The target is a response regulator from Fretibacterium.

Target sequence: MPRNVFIIDDADFMIDMIRMILEDADYRVVGASTDSVIALSQLRELAVAPKPTAVDIVIVDLHMPKLDGFETVRRLREIFPTAKVLLVTANSSLPVALKARELKIDGFVVKPFEPEVLVEQIARLA

Starting binder: MKDEEIIEKAAKKIEELFEIVKELFDSDDEEIRKIAEEKFGNKPAEYINLAEELLQELKQEGYGPSILLKIYLKFVEIIKRFNQ

Co-folded model of the target and the binder:
Amino acid sequence: MPRNVFIIDDADFMIDMIRMILEDADYRVVGASTDSVIALSQLRELAVAPKPTAVDIVIVDLHMPKLDGFETVRRLREIFPTAKVLLVTANSSLPVALKARELKIDGFVVKPFEPEVLVEQIARLA
Amino acid sequence: MKDEEIIEKAAKKIEELFEIVKELFDSDDEEIRKIAEEKFGNKPAEYINLAEELLQELKQEGYGPSILLKIYLKFVEIIKRFNQ
């Protein structure tokens, strides 16, 4: 069964690129948004629809204009408590790593990344 | 226009932008370096910001995901070189 992925990244080209990489690797992208607030609304809709869609993995960009990525993670887990979270970040500093550990982030990918790195990291979350 | 020509044009554009960023962050003048850090954060992050901005512009011009991925991969190579 293909695993269901939701993508949250403020860059449209990044969403398109990640979607293409993951669908080529047999993941199913069930949603994406460039806006974290809209993304949370879309995740809620997926959870409560008459035919609910499971979300197994959420890819979250750390830097987002309206709501930071860590707060987005906190809120998305209220909607899908068992979803695995993969952070995508340009910042791998110690404060970021400590906060990711506090939130029990399941993995991260440092920008810039090559497609095989993304696929390898997401596969480890299974 | 062939994919290779598009990629080369984008690569030349991003290298020119990266050289400007490098000059600011590597300036002999400590005050210029401080201002660059305040406005742009750090050099590796600004390279990524510029690359993403250019890719977004190319998407708005109508380039599709396949060619954008090829340009992105080229930008990754260039970023690695500038971060050495």
């Amino acid at each position: 069964m293909p695993r269901n992925v939701f993508i949250i990244d403020d860059a449209d080209f990044m969403i398109d690129m990640i979607r293409m990489i993951l669908e080529d690797a047999d993941y199913r992208v069930v949603g994406a948004s460039t806006d974290s607030v809209i993304a949370l609304s879309q995740l809620r809709e997926l959870a409560v629809a008459p035919k609910p869609t499971a979300v197994d993995i959420v890819i979250v960009d750390l830097h987002m204009p309206k709501l930071d990525g860590f707060e987005t993670v906190r809120r998305l887990r209220e909607i899908f408590p068992t979803a695995k979270v993969l952070l995508v970040t340009a910042n791998s500093s110690l404060p970021v790593a400590l906060k990711a550990r506090e939130l029990k982030i399941d993995g991260f990918v440092v920008k810039p990344f090559e497609p095989e790195v993304l696929v390898e990291q997401i596969a480890r979350l299974a | 226009m062939k994919d290779e020509e598009i990629i080369e044009k984008a690569a030349k554009k991003i290298e020119e932008l990266f050289e400007i960023v490098k000059e600011l962050f590597d300036s002999d003048d400590e005050e210029i370096r401080k201002i660059a850090e305040e406005k742009f954060g750090n050099k590796p992050a600004e390279y990524i910001n510029l690359a993403e901005e250019l890719l977004q512009e190319l998407k708005q011009e109508g380039y599709g995901p396949s060619i954008l991925l090829k340009i992105y991969l080229k930008f990754v190579e260039i970023i690695k070189r500038f971060n050495q």

All structures here are computed, and each change in binding reflects how a model rates a variant's predicted interface, not a measurement.

Trial 1. With the starting binder as the reference, what does E52D + Q56L + P65A do?

Result: The predicted effect is strongly negative, and the model can no longer place the binder reliably. In the reference, E52 lies against target F13 and forms a salt bridge with target K111, Q56 grazes target A11, D12 and F13, and P65 rests on target M20. A shorter aspartate might not reach K111, but the mutations cannot be judged separately. The reference stays.

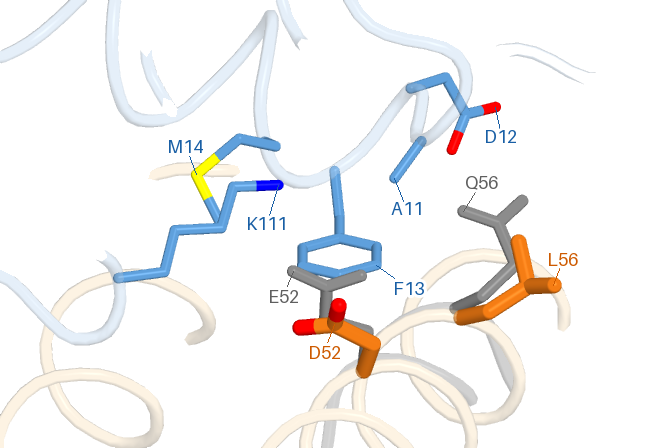
E52D and Q56L near target D12, F13 and K111, with old side chains gray, new ones orange and target residues blue. In every panel, a dashed line is a polar contact in that particular model; the text goes by what most predictions agree on, which may be fewer bonds.

Trial 2. How does L55H + I79H fare?

Result: It ranks lower. H55 keeps the leucine's contact with target F13 and adds a hydrogen bond to target D16, while H79 still touches target P112. However, binder E52 loses its salt bridge to K111. A new hydrogen bond may be poor compensation for that loss and for placing polar rings against nonpolar surfaces. Neither mutation is kept.

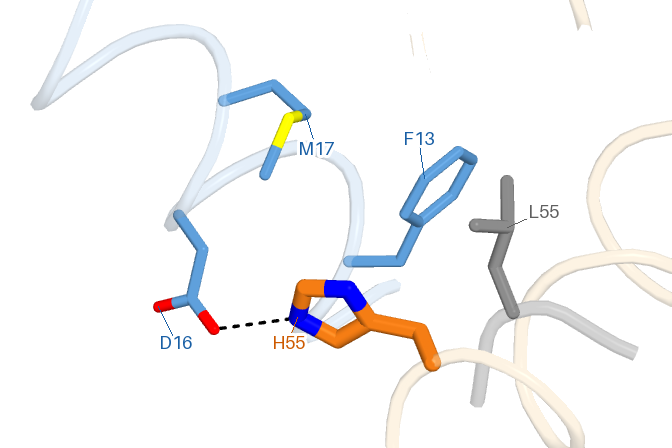
L55H beside target F13, D16 and M17.

Trial 3. What happens with P44R + A45E, in the binder's third helix?

Result: The pair is predicted to be beneficial. Neither original residue touches the target consistently. Now R44 hydrogen-bonds to the backbone of target K111, and E45 to target N91. Binder Y72 also gains contact with target M14 and P112. The longer polar side chains appear to extend the interface onto loops that proline and alanine could not reach. This becomes the reference.

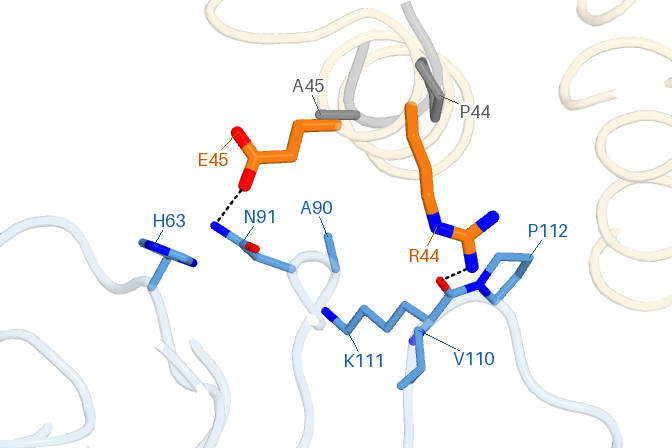
P44R and A45E near target N91, K111 and P112.

Trial 4. What should we expect from R44P + P65T?

Result: This variant is less likely to bind, by the model. T65 keeps the proline's contacts with target D16 and M20 and adds M17. P44, though, cannot donate the arginine's hydrogen bond to the target K111 backbone, and binder Q56 loses one to the F13 backbone. Those losses plausibly outweigh the added contact, so the reference stands.

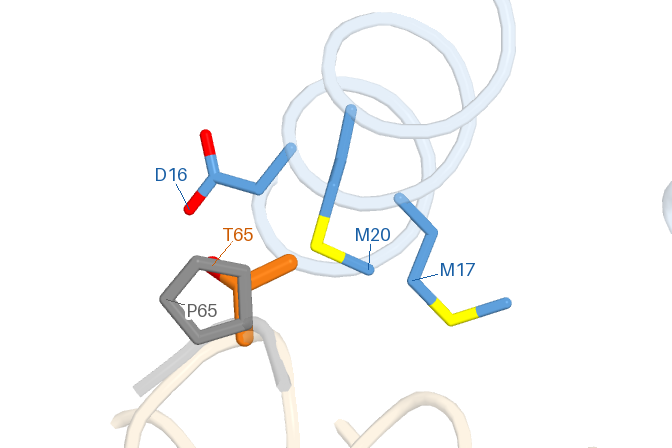
P65T beside target D16, M17 and M20.

Trial 5. What is the effect of R44K + I48V + Y72F?

Result: It is predicted to weaken binding. K44 keeps the positive charge but not the hydrogen bond to target K111. V48 retains target A90 and K111 but loses P112. Y72 lies among target M14, M17, P112 and F113 and hydrogen-bonds to the F113 backbone, whereas F72, lacking the hydroxyl, only brushes M14 and F113. Each seemingly conservative mutation gives something up, and none is retained.

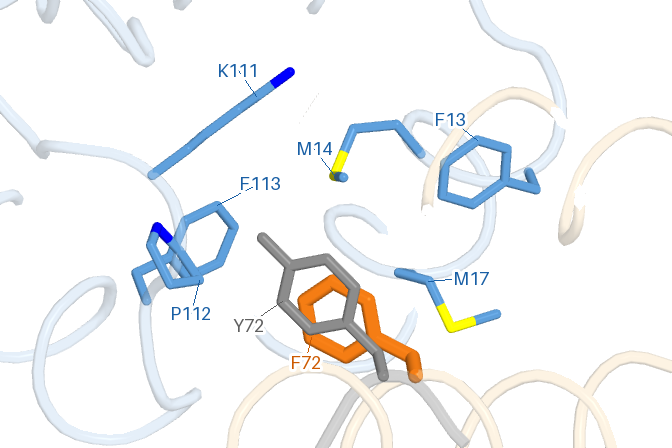
Y72F among target M14, M17, P112 and F113.

Trial 6. Where does P65N + L69V, in the binder's fourth helix, rank?

Result: It ranks below the reference, which stays. N65 keeps target M20 but loses D16. L69 sits against target M20 and P115, while the shorter V69 only skims M17 and M20. Binder Y72 also loses M14 and P112, and binder E52 comes near the like charge of target D10. The methionine-rich surface seems less well filled.

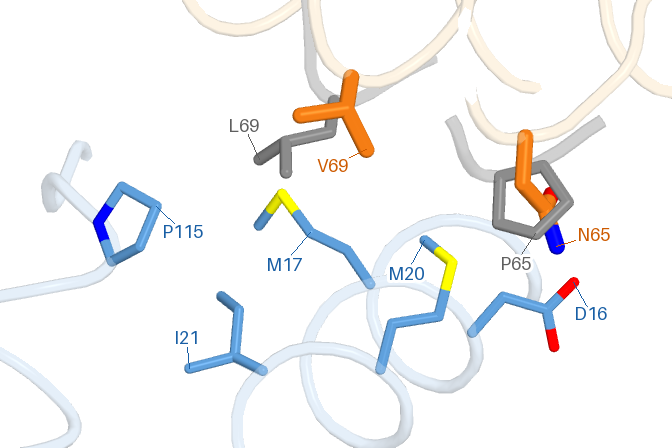
L69V and P65N near target D16, M17, M20 and P115.

Trial 7. What does the model make of I35K + R44P + P65V?

Result: The combination is predicted to be strongly deleterious and is discarded. Position 35, in the second helix, has no lasting target contact with either residue. P44 again forfeits the hydrogen bond to target K111, and V65 adds M17 to the target D16 and M20 contacts. This closely resembles trial 4, so the contacts do not explain the larger drop.

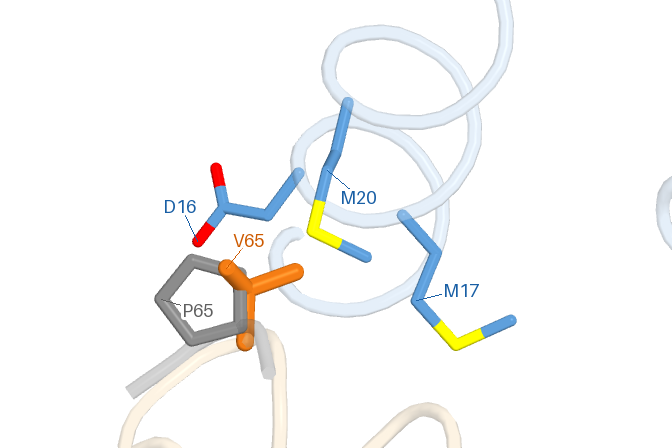
P65V beside target D16, M17 and M20.

Trial 8. How does I48N + K59Y + F75S compare?

Result: The predicted effect is positive. K59 touches target F13 and forms a salt bridge with D16. Y59 instead spreads across D12, F13 and D16 and hydrogen-bonds to D16, so an aromatic ring with a polar tip plausibly suits this mixed surface. N48 keeps the isoleucine's contacts with target A90, K111 and P112. S75 largely gives up the phenylalanine's contact with P112, while binder R44 gains V110, P112 and a hydrogen bond to the P112 backbone. The credit cannot be divided, and all three mutations enter the reference.

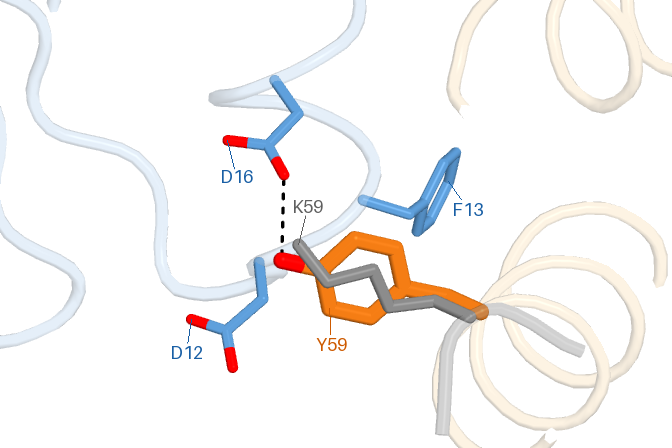
K59Y beside target D12, F13 and D16.

Trial 9. What follows from R44H + S75P + K80P?

Result: The variant ranks far lower. H44 still hydrogen-bonds to the target K111 backbone and touches A90, but loses V110 and P112. P75 gains contact with P112, while P80 abandons the lysine's salt bridge to target E114. Proline also lacks the backbone NH that helices rely on, so two of them may distort the fourth helix. The reference is unchanged.

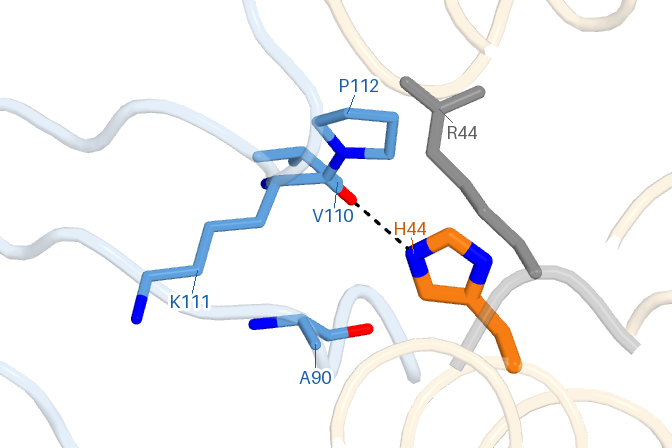
R44H near target A90, V110, K111 and P112.

Trial 10. What about P65I + L73Q?

Result: The pair is predicted to be neutral. I65 adds target M17 to D16 and M20, while Q73 keeps the leucine's contact with target P115 but drops E114. Elsewhere, binder R44 lets go of P112 and binder L69 of I21. Gains and losses may roughly cancel, and the reference stays.

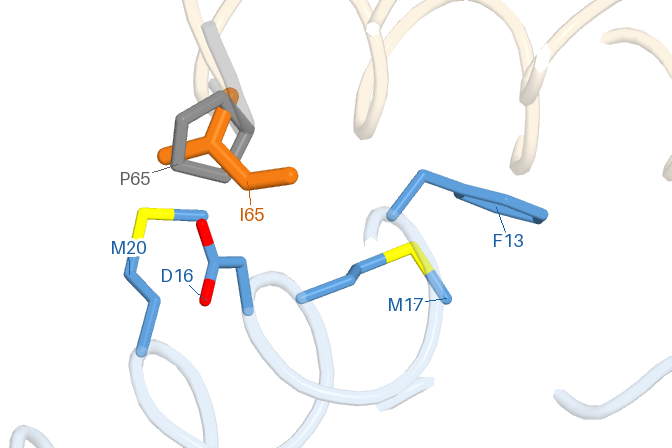
P65I beside target D16, M17 and M20.

Trial 11. How does the binder respond to Q56R + V76I?

Result: It is more likely to bind, by the model. R56 contacts target F13, as the glutamine does. I76 keeps the valine's contacts with target P112 and E114 and also reaches F113, suggesting that its extra carbon fills space along this loop. Binder P65 and L68 gain target M17, although L69 loses it and R44 loses its hydrogen bond to K111. Neither mutation is tested alone, and both are carried forward.

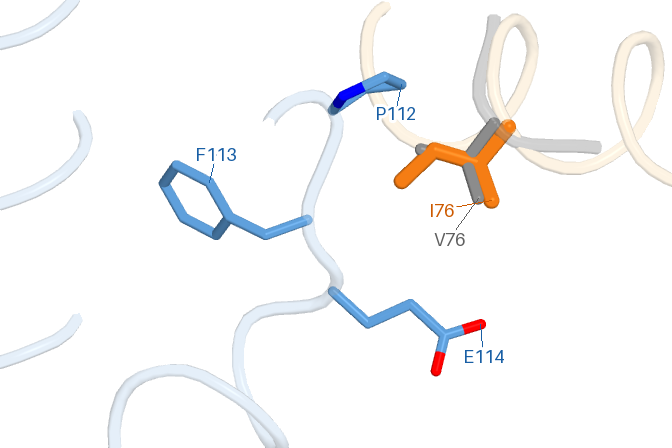
V76I beside target P112, F113 and E114.

Trial 12. On this reference, what does P65T + L73Q do?

Result: It ranks about level and is not adopted. T65 touches target D16, M17 and M20 just as the proline does, and Q73 replaces leucine against target P115. Nearby contacts shuffle, with binder L69 trading M20 for M17. Together with trial 10, this suggests that positions 65 and 73 tolerate some variation.

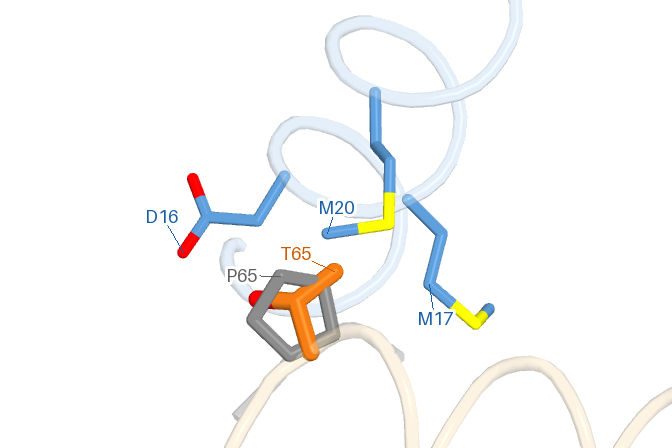
P65T next to target D16, M17 and M20.

Trial 13. What is the outcome of Y59L + P65F + L69I?

Result: The model predicts much weaker binding and finds no dependable arrangement for the complex. Leucine cannot make Y59's hydrogen bond to target D16. Phenylalanine may crowd the spot where P65 meets D16, M17 and M20, and isoleucine may fit target M20, I21 and P115 less well than L69. These remain guesses, and the reference holds.

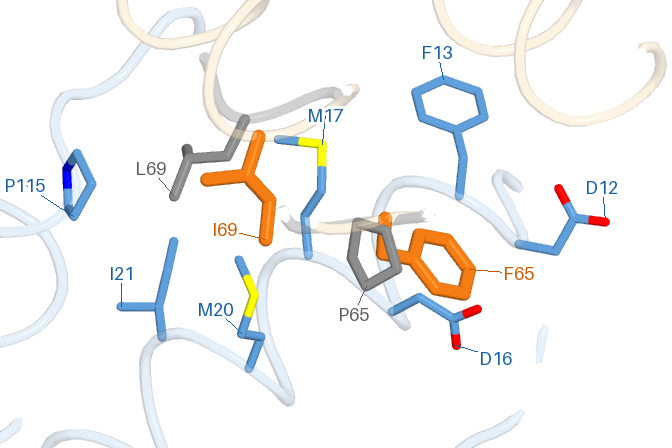
P65F and L69I near target M17, M20, I21 and P115, with the variant laid onto the earlier design's pose.

Trial 14. How does N48V + P65T do?

Result: The predicted effect is negative. T65 preserves the proline's contacts, but V48 loses target P112, as in trial 5. Binder Y72 loses contact with target F113, and new hydrogen bonds from binder R44 and E45 do not make up the difference. Since P65T is tolerated alongside L73Q in trial 12, N48V is the likelier cause, perhaps because valine reaches less far. Both are dropped.

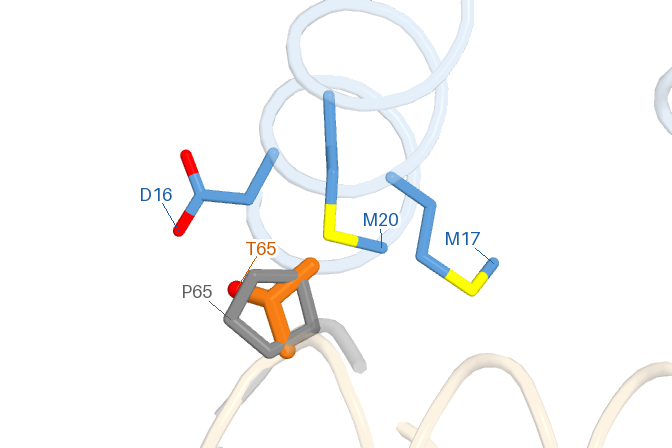
P65T with target D16, M17 and M20.

Trial 15. What comes of L73H + I76P?

Result: This variant is far less likely to bind, by the model, and is set aside. H73 only glances off target P115 and E116, where leucine rests on P115. P76 loses the isoleucine's hold on target P112, F113 and E114 and may also bend the helix. Contacts gained elsewhere, such as binder S66 with target M20, apparently cannot replace this grip.

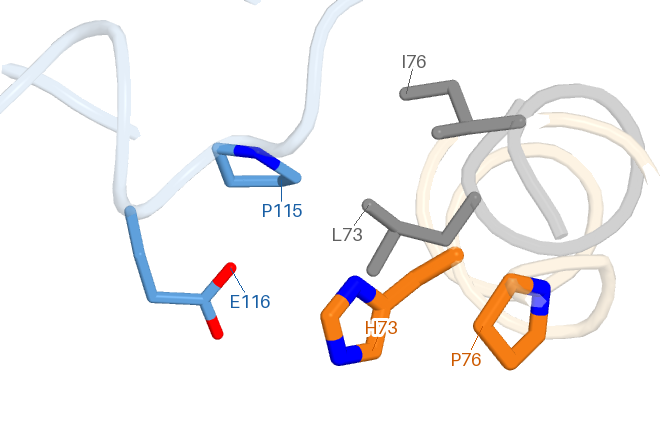
I76P and L73H near target P115 and E116, with the old binder laid onto the new pose.

Trial 16. What does L55K + L73A bring?

Result: It is predicted to be severely deleterious, leaving the binder's position uncertain. L55 lies against target F13 and L73 against target P115. Lysine would bring a charge to the aromatic ring's nonpolar partner site, and alanine may be too short to reach P115. Either could be responsible, and the reference remains.

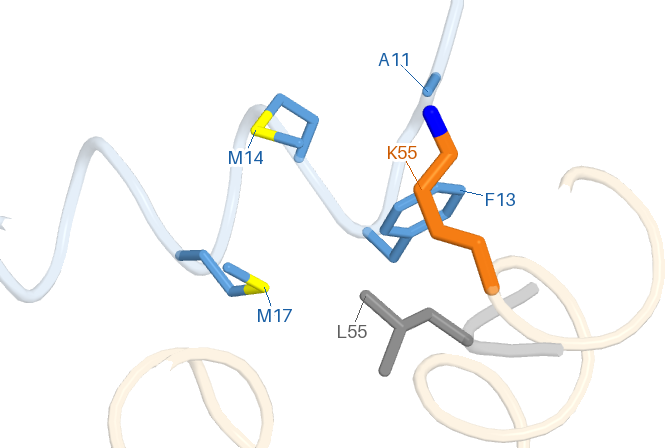
L55K near target F13, M14 and M17, with the variant laid onto the earlier design's pose.

The best design is the reference from trial 11, carrying P44R + A45E + I48N + Q56R + K59Y + F75S + V76I. It ranks far above the start, and its interface is predicted with confidence.

Final binder: MKDEEIIEKAAKKIEELFEIVKELFDSDDEEIRKIAEEKFGNKREEYNNLAEELLRELYQEGYGPSILLKIYLKSIEIIKRFNQ

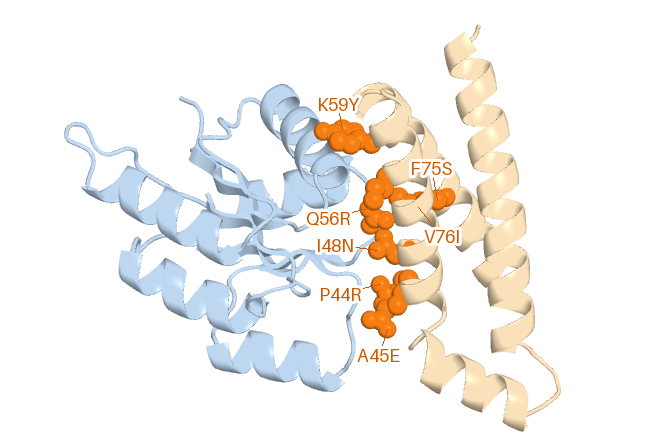
The final complex, with the target pale blue, the binder pale orange and side chains that differ from the start as orange spheres.

What does this target want from a binder? The predictions favor two helices covering the nonpolar surface of target F13, M14, M17 and M20 and the stretch from V110 to P115, with polar partners around them. In the binder's third helix, they favor long polar R44 and E45 near the target's loops, and asparagine or isoleucine at 48 to reach P112. Target F13 is covered by binder E52, L55, R56 and Y59, with E52 also pairing with K111 and Y59 hydrogen-bonding to D16.

In the fourth helix, the favored residues are leucines at 68 and 69 against the target's methionines, Y72 with its hydroxyl available to the F113 backbone, isoleucines at 76 and 79 against P112, and K80 opposite E114. Position 65 can accept threonine or isoleucine as well as proline, and 73 glutamine as well as leucine.

Because the mutations come in groups, the cautions are inferences too. The predictions disfavor proline at 44 or within the later turns of the fourth helix, histidine or lysine at 55, valine at 48 or 69, and changes that remove the salt bridges or tyrosine hydroxyls.